Antibody Fv designs against a phage protein

An exposed phenylalanine lay on a strand of the target, a phage protein, near a loop carrying prolines and lysines.

Target sequence: MERWGVGRMMQTYKVSLCIKFLVSKCDYKIKKHYFVQSINEEEAKNMALKLTRKKPPFKTASIEVEKVEVVV

Starting antibody Fv: VH: EVKLLESGPGLVAPSESLSITCTISGFSLTSNEISWIRQPPGKGLEWLGVIDFDGDTTFNSLFKSRLSITRDNSKSQVFLEMDSLQTDDTAMYYCAKGKENVWGMYWGQGTSVTVSS VL: EIVMTQSPKFMSTSIGDRVNITCKATQNIYIIVTWYQQKPGQSPQALIFLRSTRATGVPARFTGSGSGTDFTLTINNVKSEDLADYFCLQNWDYPLTFGSGTKLEIK

Computed backbone of the complex, before any changes:
Amino acid sequence: MERWGVGRMMQTYKVSLCIKFLVSKCDYKIKKHYFVQSINEEEAKNMALKLTRKKPPFKTASIEVEKVEVVV
Amino acid sequence: EVKLLESGPGLVAPSESLSITCTISGFSLTSNEISWIRQPPGKGLEWLGVIDFDGDTTFNSLFKSRLSITRDNSKSQVFLEMDSLQTDDTAMYYCAKGKENVWGMYWGQGTSVTVSS
Amino acid sequence: EIVMTQSPKFMSTSIGDRVNITCKATQNIYIIVTWYQQKPGQSPQALIFLRSTRATGVPARFTGSGSGTDFTLTINNVKSEDLADYFCLQNWDYPLTFGSGTKLEIK
């Protein structure tokens, strides 16, 4: 057994997001990324989505997670 | 069928408090947000704050110390409270719905508030 | 806070003319701008949101353009019913902020 935090290791994730708005029947896309510290990929995605939805135009927008990468 | 109607006191003395009720119909407060905006006579529009569909509030920092926004979902009402009014708080006060029109709000007719001795 | 600098403050025009009203934001707001019309004695009505999407029932002679920091509302073939105040709103960041407005008068 590892002596430092069994089953939990905080890592830095880069979460890349695409936010879409329908403009004149075509998608307008805004791309953003976040660096978050998390114990796994799923929690990193959820943290990034939560941060994104705090911004007024993104509260109800269509958001796609494009990529999640371990960094560091 | 979406309607918003502001109801306020009309006349307020300086240093007193303002209470305005926004009564809504045709939509749900738990699925929409309500912003408060005012327009002083002959001047531009000022956003005061918002209560979102979760009941969370955000205020314009210029007014934050004097403002309260609350709601009663069962009565379909949103309330604006503002303390320590002065003559430059004289304005038309609006509530506005924003969910389906997050980029374009649907506005009530407004209620006029005059702050005068 | 994001400042929306709107111009002109006043515009006097003739029926059939083309009118341009501009808003400049102090930072990149992408396309997150809404244009409002406020006719005398009425509350504001949305004309265009997300830079260029016309609200339901808005005539095609109203168009919006721009991106980033510079935005334009264009009214083609001005009609007598276009007598109103016009203003932009940014909904990119709190506090939400409006342009100072443009009063459009018909000669």

All structures and binding effects here were computed, not measured in a laboratory. Numbering is sequential along each chain. Antibody residues are marked heavy or light; unmarked residues belong to the target.

At the start, that phenylalanine, Phe21, met heavy Trp103, light Ile32 and light Leu50. On the target's loop, Lys59 formed salt bridges with heavy Glu33 and heavy Asp52, while Lys55 paired with light Asp93. This antibody was the first working design.

1. With threonine in place of light Ile31, in CDR-L1, computed binding went down. Isoleucine had rested against Tyr28, whereas threonine only grazed it. The smaller, more polar side chain probably covered the ring less well.

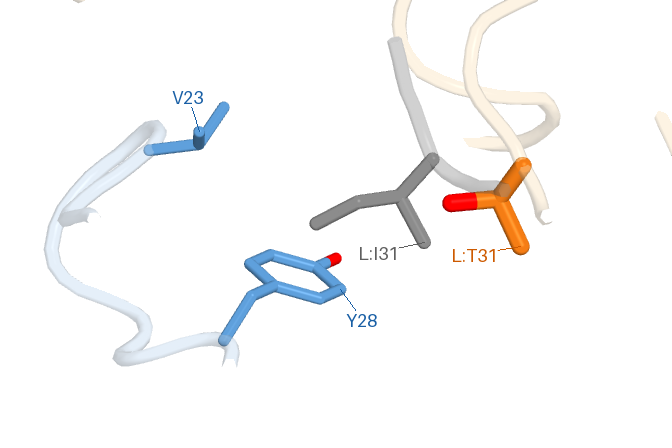
Threonine (new, orange) in place of light Ile31 (old, gray), with target Val23 and Tyr28 in blue. These views use one predicted model apiece and draw its polar contacts as dashes; only those that persist from model to model count as bonds in the text.

2. This design put glutamate in place of heavy Asp52, phenylalanine in place of light Tyr30, valine in place of light Asn91 and isoleucine in place of light Tyr94. Predicted affinity decreased sharply. No reliable pose emerged. Disturbing Lys59's salt bridge with heavy Asp52 and its hydrogen bond with light Tyr94 may have contributed, but neither change was isolated.

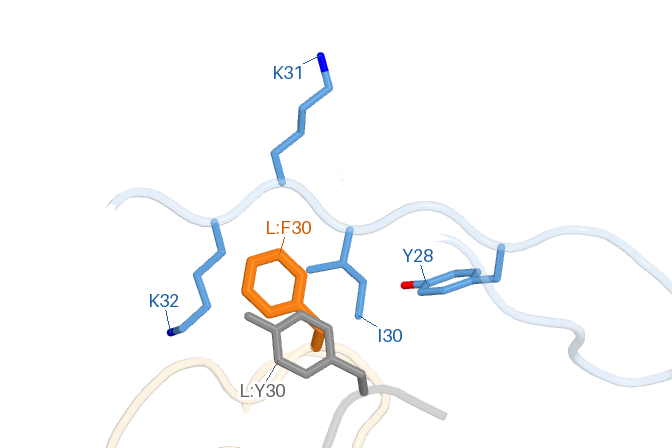
Phenylalanine in place of light Tyr30, with target Tyr28, Ile30, Lys31 and Lys32.

3. Aspartate in place of light Ile31 was predicted to weaken binding. It only brushed Val23 and Tyr28, and the pose shifted. Light Tyr30 reached Phe21 and Tyr28, light Ile32 traded Phe21 for Val23, and heavy Phe53 left Thr60. Like threonine, aspartate seemed too short and polar for this largely hydrophobic patch.

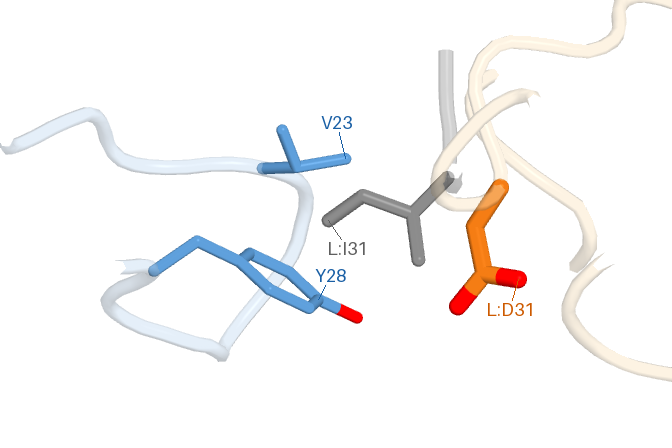
Aspartate in place of light Ile31, with target Val23 and Tyr28.

4. Next came lysine in place of heavy Glu33, tyrosine in place of light Ile31, arginine in place of light Thr53 and serine in place of light Tyr94. Predicted binding was stronger, and this became the working design. Light Tyr31 extended beyond Tyr28 to Phe21 and Ile30, and hydrogen-bonded to the Lys29 backbone. In CDR-L2, where threonine had hardly reached the target, light Arg53 lay against Cys26 and hydrogen-bonded to Tyr28 and the backbones of Val23 and Ser24. Heavy Lys33 and light Ser94 gave up their predecessors' Lys59 contacts and only skimmed Pro56, while Lys59 paired with heavy Asp54 and heavy Asp56. Heavy Trp103 gained Pro56, though light Ile32 and light Trp92 lost some packing. The longer reach of tyrosine and arginine plausibly outweighed the losses, but no single change could be credited.

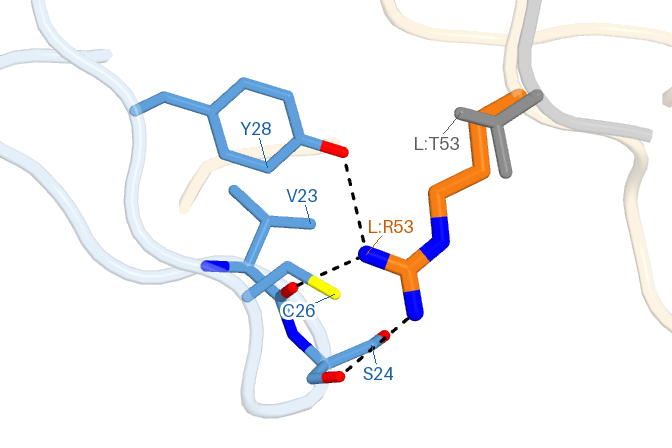
Arginine in place of light Thr53, with target Val23, Ser24, Cys26 and Tyr28, the earlier antibody overlaid on this design's pose.

5. Histidine in place of light Leu50, in CDR-L2, made predicted binding much weaker. Leucine had nestled against Val23 and Tyr28, and the variant could not be placed with confidence. A polar ring was probably a poor match for that nonpolar surface.

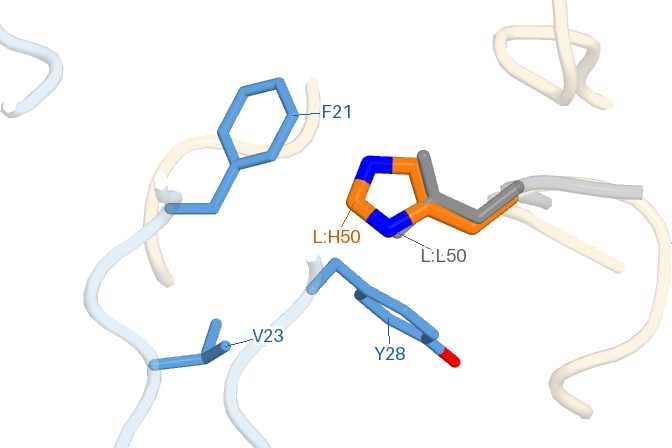
Histidine in place of light Leu50, with target Phe21, Val23 and Tyr28.

6. With tryptophan in place of light Leu50, computed binding went down steeply. Again there was no dependable pose. Hydrophobic character alone appeared insufficient: the broad, rigid ring may not have fitted where leucine met Val23 and Tyr28.

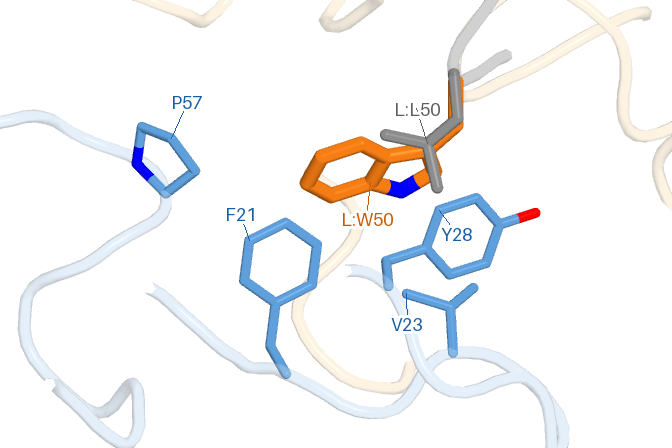
Tryptophan in place of light Leu50, with target Phe21, Val23, Tyr28 and Pro57.

7. This design combined phenylalanine in place of light Tyr30, methionine in place of light Leu50, tryptophan in place of light Asp93 and isoleucine in place of light Ser94. Predicted affinity decreased greatly. The changes removed Lys55's acidic partner and altered side chains facing Val23, Tyr28, Ile30 and Lys32. With the pose uncertain, their separate effects remained unknown.

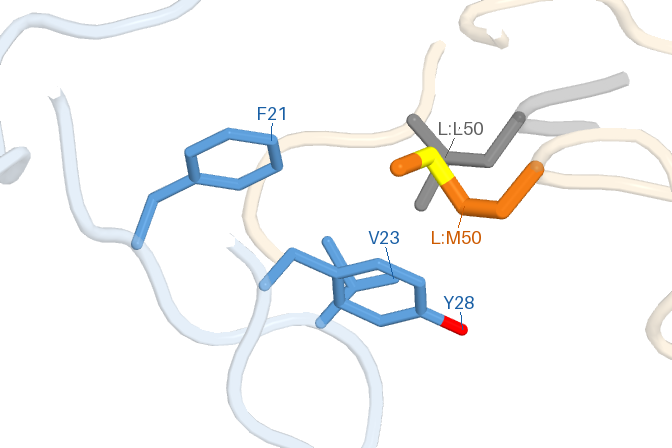
Methionine in place of light Leu50, with target Phe21, Val23 and Tyr28.

8. Tyrosine in place of heavy Phe53, arginine in place of heavy Glu100, lysine in place of light Tyr30 and aspartate in place of light Trp92 were together predicted to weaken binding severely. No trustworthy complex resulted. Light Trp92 had covered Lys32, Lys55 and Phe58, and heavy Glu100 had hydrogen-bonded to Thr60. Lost aromatic surface and added positive charge near the target's lysines were both possible causes.

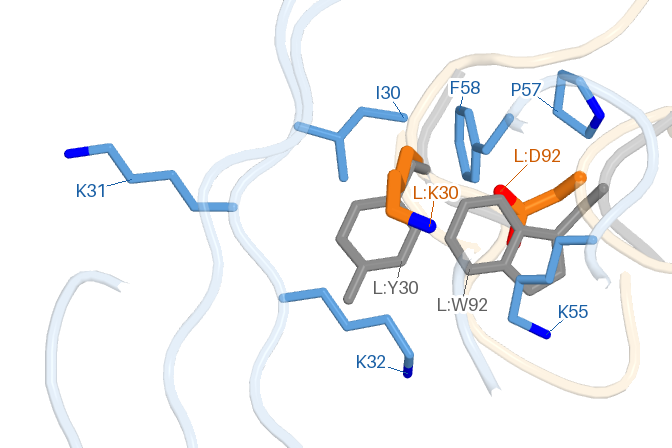
Aspartate in place of light Trp92 and lysine in place of light Tyr30, overlaid on the earlier pose, with target Ile30, Lys32, Lys55 and Phe58.

9. With serine in place of light Tyr30, in CDR-L1, predicted binding was far weaker. The ring had lain across Ile30 and Lys32; serine scarcely reached Ile30. Heavy Val102 gained Phe21, but light Tyr31 lost it, heavy Trp103 left Pro56, and light Arg53 lost its bond to the Ser24 backbone. The ring therefore seemed to steady the wider interface.

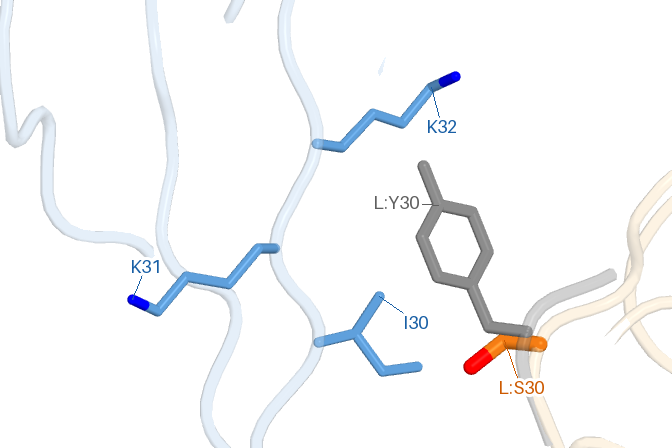
Serine in place of light Tyr30, with target Ile30, Lys31 and Lys32.

10. Leucine in place of heavy Phe53, in CDR-H2, decreased predicted affinity. Phenylalanine had leaned on Thr60, whereas leucine made no lasting contact, and heavy Trp103 slipped off Pro56. Leucine probably lacked the ring's reach and flat face.

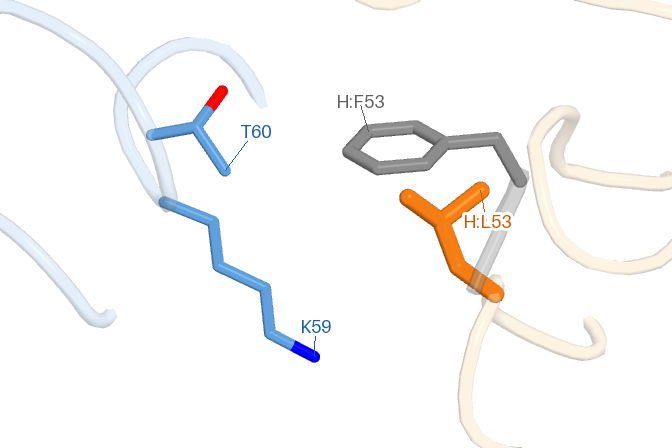
Leucine in place of heavy Phe53, with target Lys59 and Thr60.

11. This design carried valine in place of heavy Phe53, arginine in place of light Tyr30, phenylalanine in place of light Leu50 and asparagine in place of light Arg53. Computed binding went far down. The pose was unresolved, leaving the cause open. The first three positions had each been sensitive alone, and asparagine was probably too short to reproduce arginine's hydrogen bonds to Val23, Ser24 and Tyr28.

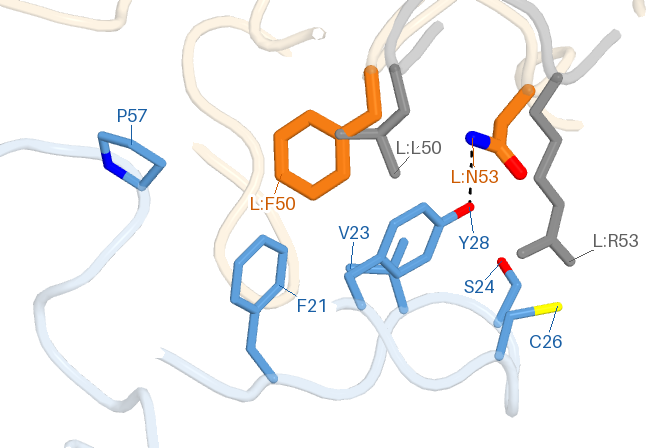
Phenylalanine in place of light Leu50 and asparagine in place of light Arg53, with target Phe21, Val23, Ser24, Cys26 and Tyr28.

12. With proline in place of heavy Val102, methionine in place of light Leu50, tyrosine in place of light Asp93 and phenylalanine in place of light Leu96, predicted binding was much weaker. No credible pose was available to explain it. Proline might have distorted CDR-H3 where valine had met Val23, and tyrosine could not keep the Lys55 salt bridge.

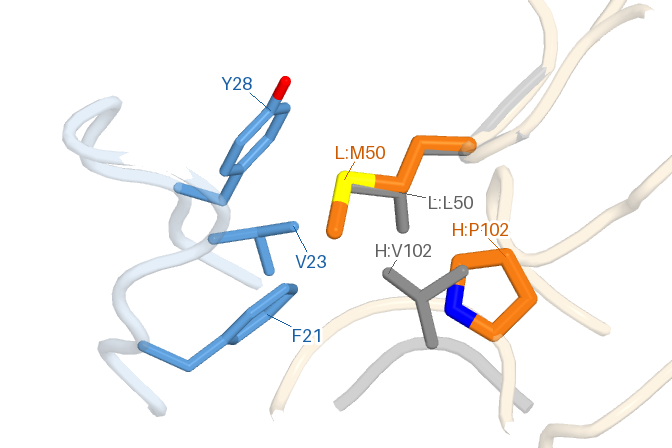
Methionine in place of light Leu50 and proline in place of heavy Val102, overlaid on the earlier pose, with target Phe21, Val23 and Tyr28.

13. Tryptophan in place of light Leu96, in CDR-L3, increased predicted affinity, and the change joined the working design. Both side chains sat against Pro56, but aromatic faces often pair well with proline rings. Heavy Trp103 released Pro56, heavy Glu100 settled against Ser24 and hydrogen-bonded to its backbone, and heavy Asn101 bonded to the Pro57 backbone. Part of the gain may have come from this resettling of CDR-H3.

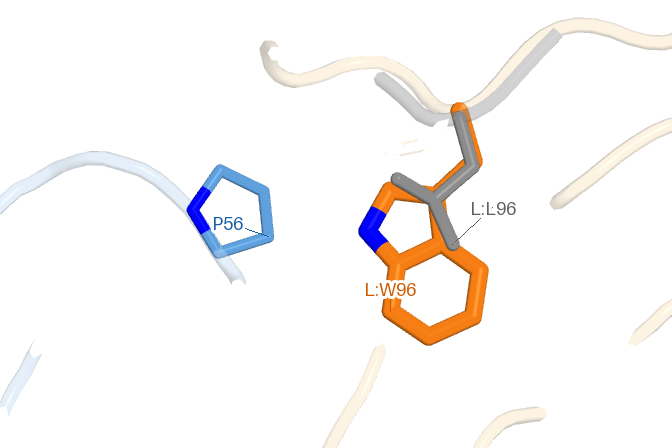
Tryptophan in place of light Leu96, with target Pro56.

14. Leucine in place of light Phe49, a framework residue, was predicted to weaken binding greatly. Only a glancing contact with Val23 was lost directly, too little to explain the result. However, heavy Glu100 abandoned Val23 and its hydrogen bonds to Ser24 for Thr60, while heavy Asn101 met Phe21. The phenylalanine may have supported CDR-H3 from behind.

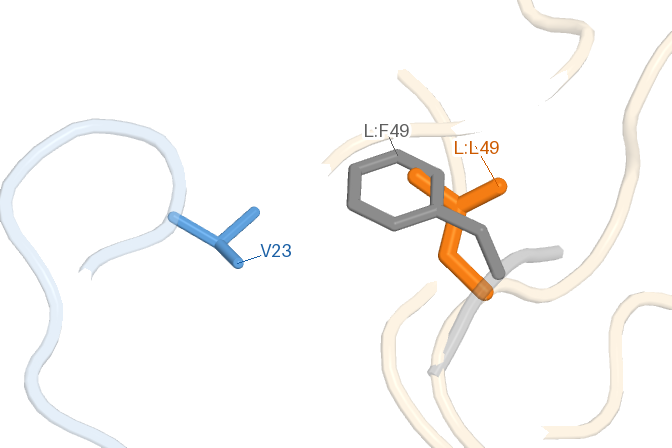
Leucine in place of light Phe49, with target Val23.

15. This design put threonine in place of heavy Asp52, methionine in place of heavy Phe53, valine in place of light Tyr31 and alanine in place of light Leu50. Computed binding went down sharply. The antibody could not be positioned reliably. Both light-chain residues had covered Phe21 and Tyr28, so shrinking them probably hollowed out that contact, although the heavy-chain changes near Lys59 could also have mattered.

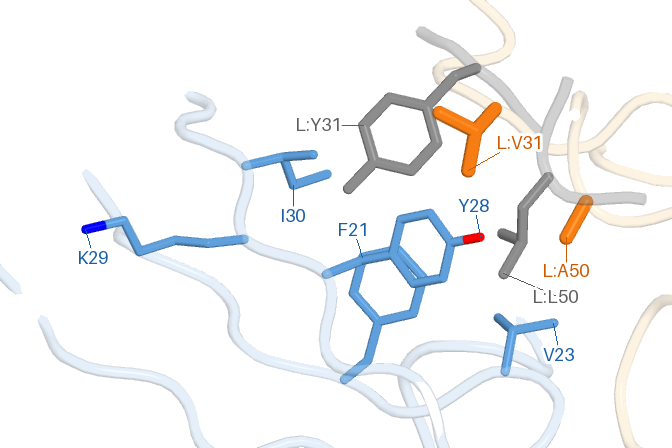
Valine in place of light Tyr31 and alanine in place of light Leu50, with target Phe21, Val23, Tyr28, Lys29 and Ile30.

Design 13 was the best overall, carrying heavy Lys33, light Tyr31, light Arg53, light Ser94 and light Trp96. Its predicted binding was far stronger than the starting antibody's, and its interface was modelled with moderate confidence.

Final sequence: VH: EVKLLESGPGLVAPSESLSITCTISGFSLTSNKISWIRQPPGKGLEWLGVIDFDGDTTFNSLFKSRLSITRDNSKSQVFLEMDSLQTDDTAMYYCAKGKENVWGMYWGQGTSVTVSS VL: EIVMTQSPKFMSTSIGDRVNITCKATQNIYYIVTWYQQKPGQSPQALIFLRSRRATGVPARFTGSGSGTDFTLTINNVKSEDLADYFCLQNWDSPWTFGSGTKLEIK

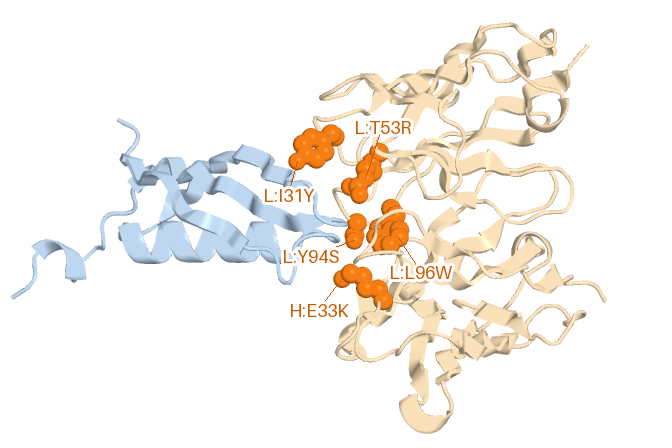
The whole final complex, with the target pale blue, the antibody pale orange and side chains that differ from the start as orange spheres.

On the target's strands, the predictions favored close-fitting cover of Phe21, Val23, Tyr28 and Ile30: leucine at light 50, aromatic rings at light 30 and light 31, and a long hydrogen-bond donor at light 53. Light Tyr31 and light Arg53, however, arrived only within a group of changes. On the loop, they favored tryptophan at light 96 against Pro56 and phenylalanine at heavy 53 against Thr60. The best model also used heavy Trp103 and light Trp92 for packing, heavy Glu100 for bonding to Ser24, and acids at heavy 54, heavy 56 and light 93 for the loop's lysines, none tested alone. The predictions argued against short polar side chains at light 30 or light 31, histidine or tryptophan at light 50, and trading the ring for leucine at heavy 53 or light 49, even though the latter hardly met the target.